Side-chain substitutions in a minibinder for a MarR-type protein

The starting design is a helical minibinder of 63 residues, set against helices of an HTH marR-type domain-containing protein from Actinomycetes. All structures and binding effects described here are computed, and none is an experimental measurement.

Target sequence: MAEDAEQVTDDLLVLLLRQLTVESDRFAELFGEKHGLHRTDLNALAVIMDAARMGAPMSPSTLASALHLSASATTAVLDRLERAGHLHRDRSATDRRKVELRMHEKAREIGAEFFLPLGRRYAEAWREMGEDERRTVARFLRSSIAATVEVRGRLAP

Starting design: SAYEELKSLLEKVNEEKYNRDEQFTISFLKDVAEIIGRGKKFSEEDIKYALEMIKNIIERKEQ

In silico complex, binder last:
């Protein structure tokens, strides 16, 4: 029964996630080299950009939490990104005591250049997946992200 | 052109009528259209993909 039905085991899923991580890291590294950015810098831009699109601009403290970085490491990333012209640190319009991270046009260009071609190739690869398959994949990815974040949080000092 | 059609659709869309994931995509596509309008070059295939994304969002809502 189990041997006759090809099974997708947890071990296979973990292997596939690892392979995707390796290939995603290689892509981001090469893309970053083109733009003079480190992997951590690209991660920060992605998180800031996503939050801004959802109408919830980030602060240095929420960025530090989202990336699981110390305050000093976060400041270093923000200093590099601001010096490179990718973002600004401005006071919030709704609370002047809060600092908001605002993307510069240069960062939006980098984001589009990164994600549009990749998204197209993903969409081509996924074209034949039906709605139920897509729902299952989304659930898989969301639970995997949550598990990773939880385990990572246990390692934090 | 695919770009002109993309720009036209994005100007007409009321993103408040869409769910969180759709609003995210619309916001991204508005950035893409603005960037192309300022002279940034993308392949025709990438622009057509952007157009397909906004068309799919609009068509799903109407169904």
């Amino acid at each position: 029964m189990a041997e006759d039905a090809e099974q997708v085991t947890d071990d296979l899923l973990v292997l596939l996630l690892r392979q995707l991580t390796v290939e995603s890291d290689r892509f981001a590294e090469l893309f970053g080299e083109k733009h003079g950015l480190h992997r951590t810098d690209l991660n920060a831009l992605a998180v800031i950009m996503d939050a801004a699109r959802m109408g919830a601009p980030m602060s240095p403290s929420t960025l530090a939490s989202a990336l699981h970085l110390s305050a000093s490491a976060t400041t270093a990333v923000l200093d590099r990104l601001e010096r490179a012209g990718h973002l600004h640190r401005d006071r919030s319009a709704t609370d002047r005591r809060k600092v908001e991270l605002r993307m510069h046009e240069k960062a939006r260009e980098i984001g589009a250049e990164f994600f549009l071609p990749l998204g197209r190739r993903y969409a081509e690869a996924w074209r034949e997946m039906g709605e139920d398959e897509r729902r299952t994949v989304a659930r898989f990815l969301r639970s995997s992200i949550a598990a990773t974040v939880e385990v990572r949080g246990r390692l934090a000092p | 052109s695919a770009y002109e059609e993309l720009k036209s659709l994005l100007e007409k869309v009321n993103e408040e009528k869409y769910n969180r994931d759709e609003q995210f995509t619309i916001s991204f596509l508005k950035d893409v259209a603005e960037i192309i309008g300022r002279g940034k070059k993308f392949s025709e295939e990438d622009i057509k993909y952007a157009l397909e994304m906004i068309k799919n969002i609009i068509e799903r809502k109407e169904q």

The binder engages through its second and third helices and the loop between them. On helix 2, F24 lies against target D50, R53 and M54, while F28 reaches target R53, A112, F115 and L116. On helix 3, Y49 covers target L116, G119, R120 and A123. Salt bridges join binder D31 to target R53, binder R38 to target E105, and binder D46 to target R120.

Each step makes substitutions in the incumbent, the best design so far, and is judged against it.

Step 1. Do F24V and F42L together raise, lower or preserve binding to the target? Prediction: They preserve it, and the incumbent stays. Valine at 24 keeps contact with target R53 and M54 but no longer reaches D50. In the loop, F42 rests on target A112, E113 and L116, whereas leucine only grazes L116. Losing these contacts costs little, which suggests that neither ring is essential in this design.

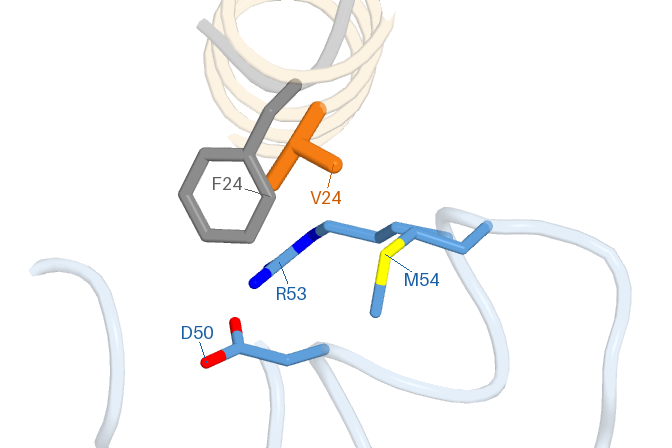
F24V beside target D50, R53 and M54, with the old side chain gray, the new one orange and target residues blue. Throughout, dashed lines are the polar contacts of just the one model drawn; only those that persist from model to model count as bonds in the text.

Step 2. Are D21E, F24V and Y49L deleterious to binding? Prediction: Yes, severely. E21 gains a salt bridge to target R142, but V24 now contacts only target M54. Leucine at 49 keeps target G119 and R120 while losing L116, A123 and the tyrosine's hydrogen bond to the G119 backbone. Since F24V was tolerated in step 1, Y49L is the likeliest cause: leucine is shorter and has no hydroxyl.

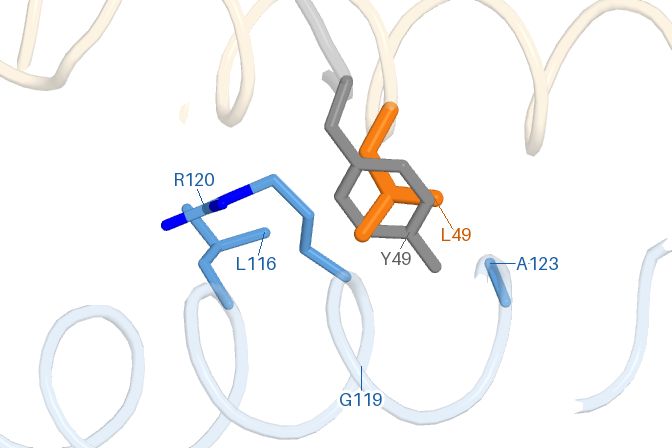
Y49L with target L116, G119, R120 and A123.

Step 3. Is the pairing of F42Y and D46Y neutral for binding? Prediction: No, it is strongly detrimental. Y42 retains target L116 but leaves A112 and E113. Y46 still lies against target L116, P117 and R120, yet a neutral ring cannot replace the aspartate's salt bridge to R120. Step 1 shed similar contacts at 42 harmlessly, so the lost charge pair is a plausible cause, though the added bulk at either position may also matter.

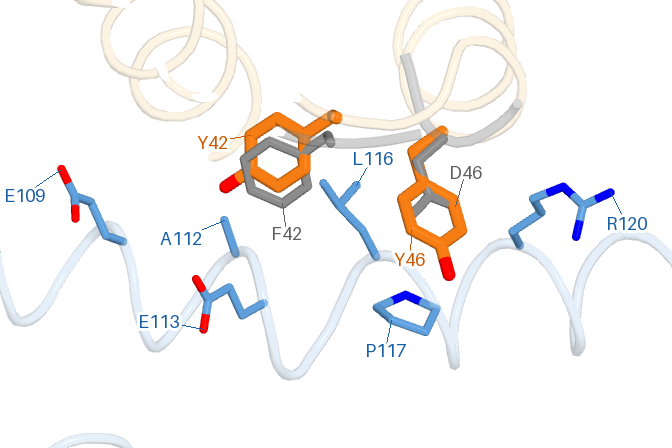
D46Y and F42Y with target E109, A112, E113, L116, P117 and R120.

Step 4. What happens to binding when D31I and E45D are introduced? Prediction: It stays about level, and neither is kept. Isoleucine at 31, on helix 2, trades the salt bridge to target R53 for packing against target R108 and E109. D45, on helix 3, touches target R120 as the glutamate did. Binder R38 picks up a salt bridge to target E109, which may offset the one lost.

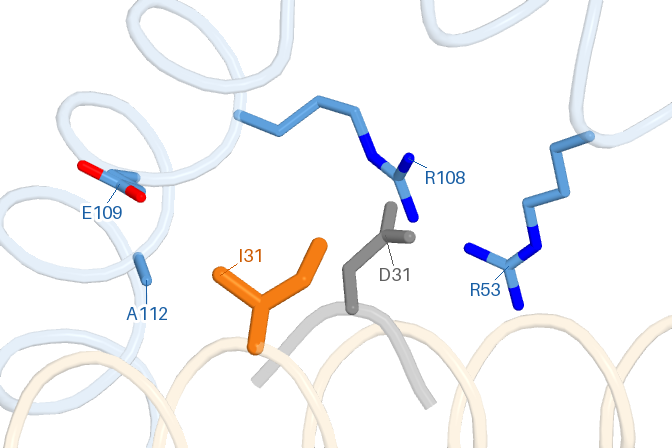
D31I with target R53, R108, E109 and A112.

Step 5. Do I35F and N56R raise, lower or preserve binding? Prediction: They preserve it, so the incumbent stands. The isoleucine on helix 2 contacts target R108 and E109, and the larger ring extends to E105 as well. Binder E34 gains a salt bridge to target R108 but also sits near the like-charged target E105. Position 56 makes no lasting contact either way. The broader packing brings no net gain here.

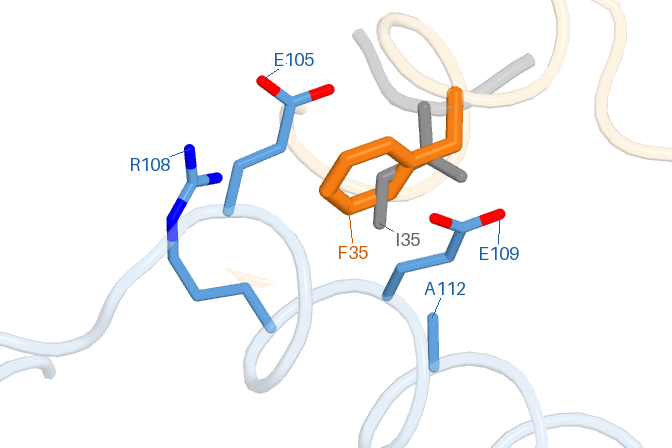
I35F with target E105, R108, E109 and A112.

Step 6. Is the combination of F28L, R38K and Y49L deleterious to binding? Prediction: Yes, heavily, and the variant cannot be placed reliably on the target, so its contacts are unknown. It removes both rings that lie on target L116 and alters the side chain paired with target E105. Lysine retains the positive charge, so the smaller hydrophobic surface is the more likely problem.

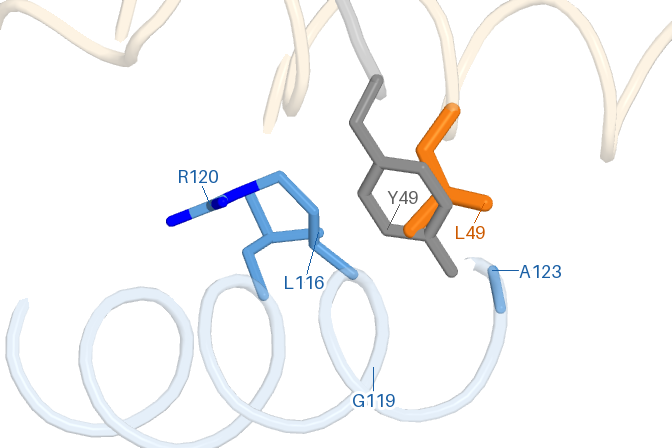
Y49L alongside target L116, G119, R120 and A123.

Step 7. Are E22D, I35F and E45K, taken together, neutral for binding? Prediction: No, they are beneficial, and this variant becomes the incumbent. F35 again spans target E105, R108 and E109. Salt bridges form between binder E34 and target R108, and between binder K40 and target E109. D22 has no steady target contact, and K45 lies against target R120 despite their like charges. Because I35F gave no gain in the company of N56R, the credit belongs to the set, and the contacts do not fully explain it.

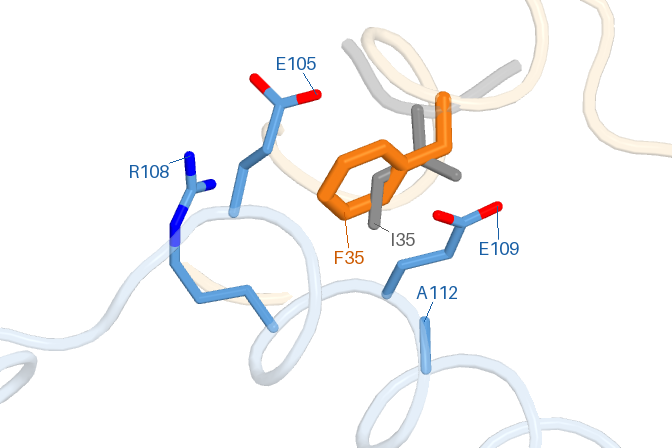
I35F among target E105, R108, E109 and A112.

Step 8. How does binding respond to R20T, K45D and D46Y? Prediction: It drops sharply, and no dependable bound arrangement emerges. In the incumbent, binder R20 packs against target M54 and hydrogen-bonds to its backbone, a reach threonine probably lacks. K45D puts an acid near target R120, while D46Y removes that arginine's established partner. The shared D46Y echoes step 3, although neither step isolates it.

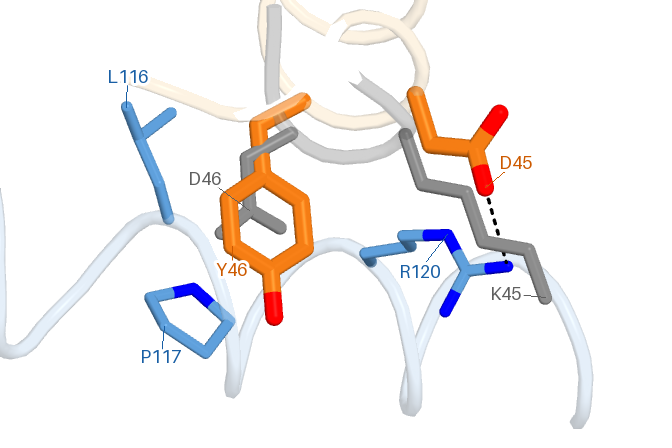
D46Y and K45D with target L116, P117 and R120.

Step 9. Do D31N and A50I raise, lower or preserve binding? Prediction: They lower it greatly, leaving the binder's position uncertain. Binder D31 now forms salt bridges with target R53 and R108, which neutral asparagine cannot do. Binder A50, on helix 3, only brushes target L116, and a branched isoleucine may crowd that spot. Step 4 tolerated an uncharged residue at 31, so charge loss need not be the whole explanation.

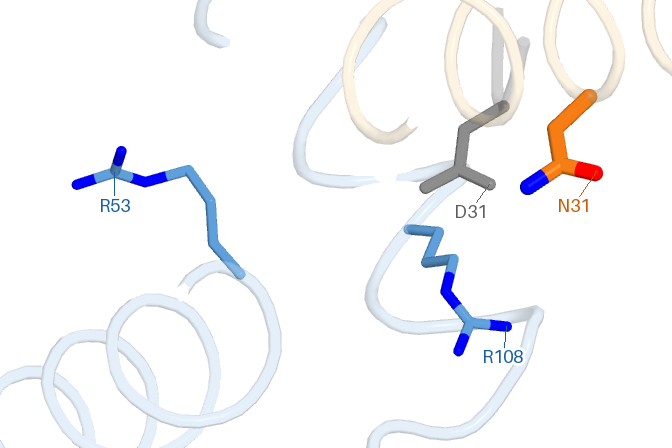
D31N with target R53 and R108.

Step 10. Are V32F and Y49N deleterious to binding? Prediction: Yes, very much so, and the modelled complex is too uncertain to read. Both original residues pack against target L116, from helices 2 and 3 respectively. Phenylalanine may overfill the valine's space, while asparagine is probably too short and polar to cover the surface under the tyrosine.

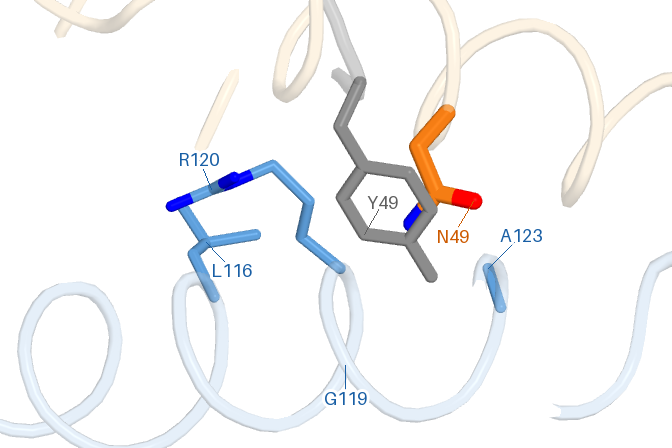
Y49N with target L116, G119, R120 and A123.

Step 11. Is the set S27A, E34Y and K40R neutral for binding? Prediction: Yes, roughly neutral, and it is not carried forward. Alanine at 27 gives up the serine's hydrogen bonds and packing with target R53. Y34 loses the salt bridge to target R108, but replaces a like-charge encounter with target E105 by packing and a hydrogen bond. R40 stays paired with target E109 and releases E113. Gains and losses may cancel.

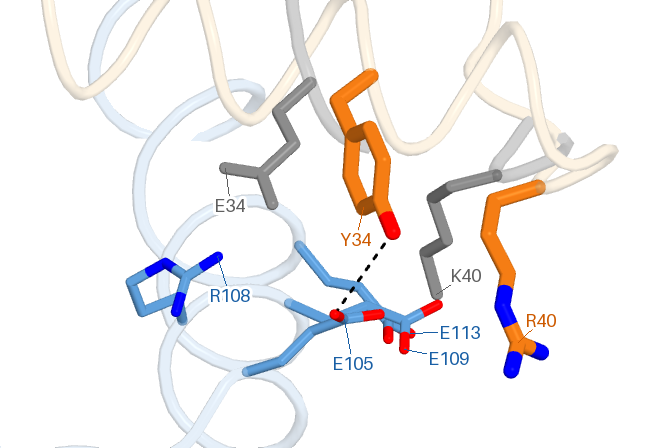
K40R and E34Y with target E105, R108, E109 and E113.

Step 12. What happens to binding with F24K and F35Y? Prediction: It decreases. K24 touches the same target residues as the ring did, D50, R53 and M54, but brings a positive charge close to R53. Y35 keeps target R108 and E109 while losing E105, and binder E34 loses its salt bridge to target R108. Either the new charge or the added hydroxyl could be responsible.

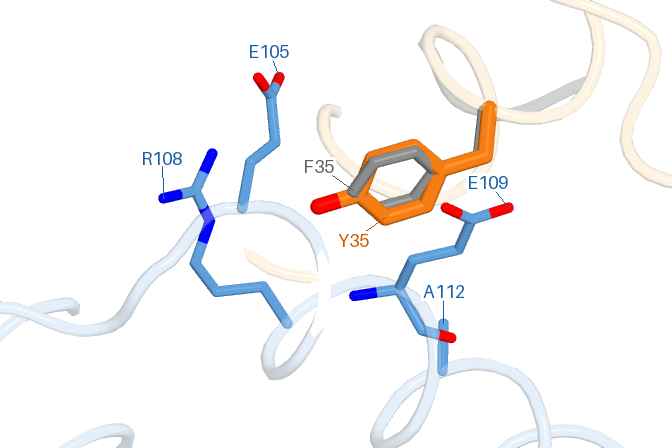
F35Y with target E105, R108, E109 and A112.

Step 13. Do F28M and D31E raise, lower or preserve binding? Prediction: They lower it by a wide margin. E31 maintains the salt bridges to target R53 and R108. M28, however, scarcely meets target R53 and loses A112, F115 and L116 altogether. Binder S27 also loses its hydrogen bonds to target R53. The contacts point to F28M, suggesting that a flexible methionine cannot fill this hydrophobic site as a flat ring does.

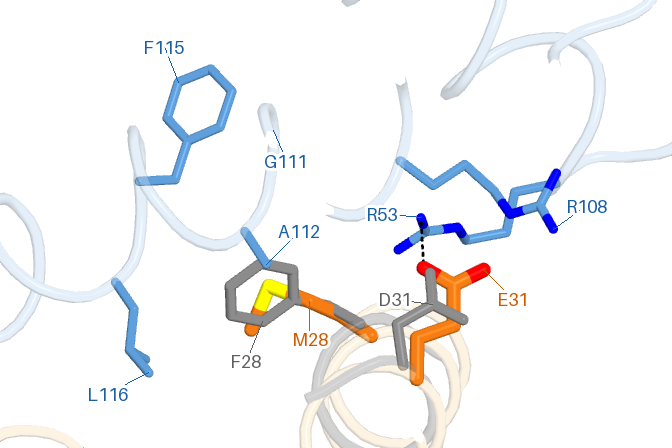
F28M and D31E with target R53, R108, G111, A112, F115 and L116.

Step 14. Are V32A and F35M deleterious to binding? Prediction: Yes, and the loss is large. Alanine makes only glancing contact with target A112 and L116, where valine packed against L116. M35 holds target E109 alone. Binder A50 now meets target L116, but binder F24 loses target D50 and M54. Thinner packing at 32 and 35 appears to unsettle helix 2 further along.

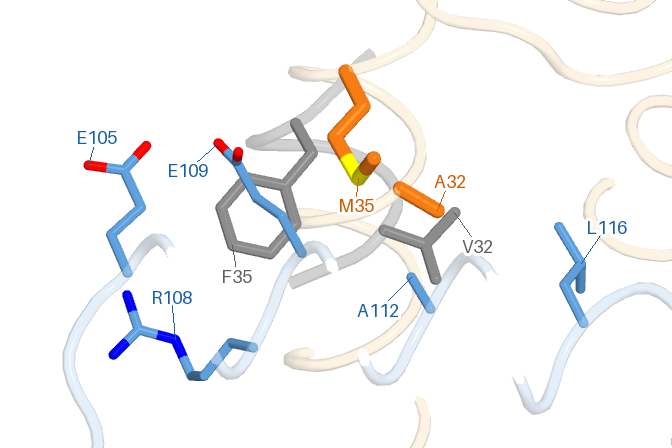
F35M and V32A with target E105, R108, E109, A112 and L116.

Step 15. Is the combination of F24K, F35R and Y49Q neutral for binding? Prediction: No, it is highly detrimental, with no trustworthy placement on the target. Flexible polar or charged chains replace the rings that cover target M54, the area around R108, and the stretch from L116 to A123. Lost hydrophobic packing is a reasonable inference, but it cannot be apportioned among the substitutions.

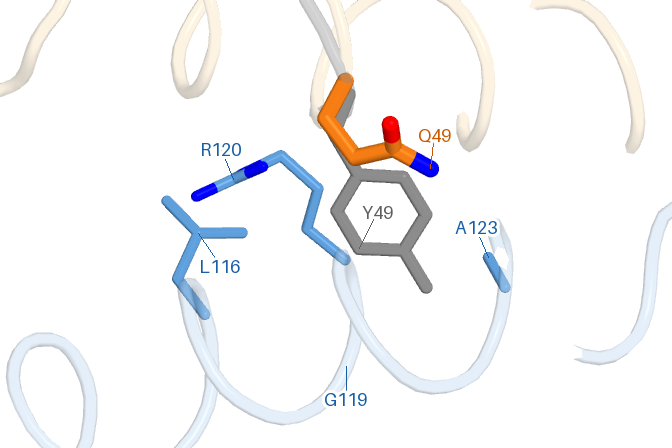
Y49Q, laid onto the earlier design's pose, with target L116, G119, R120 and A123.

Step 16. How does binding respond to Q23R and E34F? Prediction: It increases, and both pass into a new incumbent. Position 23 has no steady target contact before or after. F34 gives up the glutamate's salt bridge to target R108 and packs against target E105, removing an acid from beside another acid. Binder K40 also gains packing with target E113. Relief of repulsion plausibly helps, as it may have with Y34 in step 11, but a contribution from Q23R cannot be excluded.

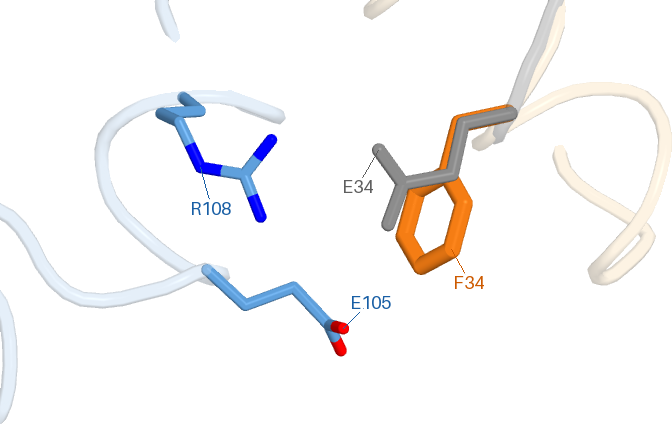
E34F with target E105 and R108.

Step 17. Do F24N and F35R raise, lower or preserve binding? Prediction: They lower it substantially, and the binding geometry is unresolved. Asparagine offers little nonpolar surface to target M54. Arginine at 35 might seem suited to target E105 and E109, but R108 lies there too, and the ring packed against each of them. Either substitution could account for the loss.

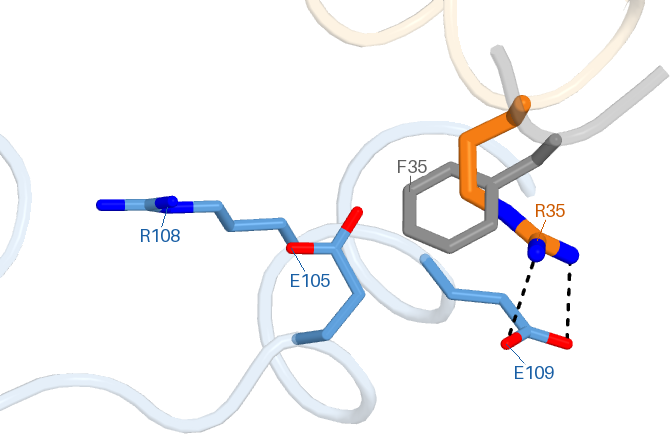
F35R with target E105, R108 and E109.

Step 18. Are E11D, E15P and K61L deleterious to binding? Prediction: No, they are neutral, and the incumbent is retained. Position 11 lies in helix 1, and 15 and 61 lie in loops. None makes lasting contact with the target before or after substitution, which fits the unchanged outcome.

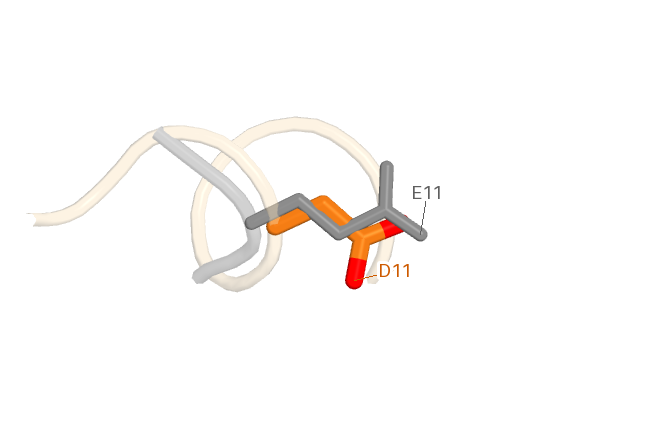
E11D, with no target residue close enough to be drawn.

The best design overall is the one from step 16, carrying E22D, Q23R, E34F, I35F and E45K. Its predicted binding is far better than that of the starting design, and its interface is modelled with confidence.

Final design: SAYEELKSLLEKVNEEKYNRDDRFTISFLKDVAFFIGRGKKFSEKDIKYALEMIKNIIERKEQ

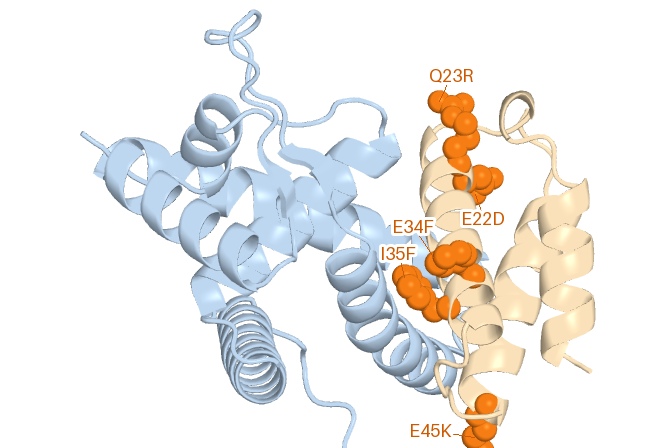
The whole final complex, with the target pale blue, the binder pale orange and side chains that differ from the start as orange spheres.

The predictions favor a binder that surrounds target L116 with well-fitted hydrophobic side chains: phenylalanine at 28, valine at 32, and at 49 a tyrosine that also hydrogen-bonds to the target G119 backbone. They favor aspartate at 46 to pair with target R120, and phenylalanines at 34 and 35 over the charged surface of target E105, R108 and E109. Around these, the best design keeps an acid at 31 facing target R53 and R108, and basic residues at 38 and 40 facing the target's glutamates. Position 24 appears to prefer a nonpolar side chain, while 27, 42 and 45 allow some latitude.

Because substitutions were tested in groups, the cautions are inferences. The predictions argue against replacing the rings at 28 and 49, changing the size of V32, putting tyrosine at 46, and introducing polar or positively charged side chains at 24 and 35.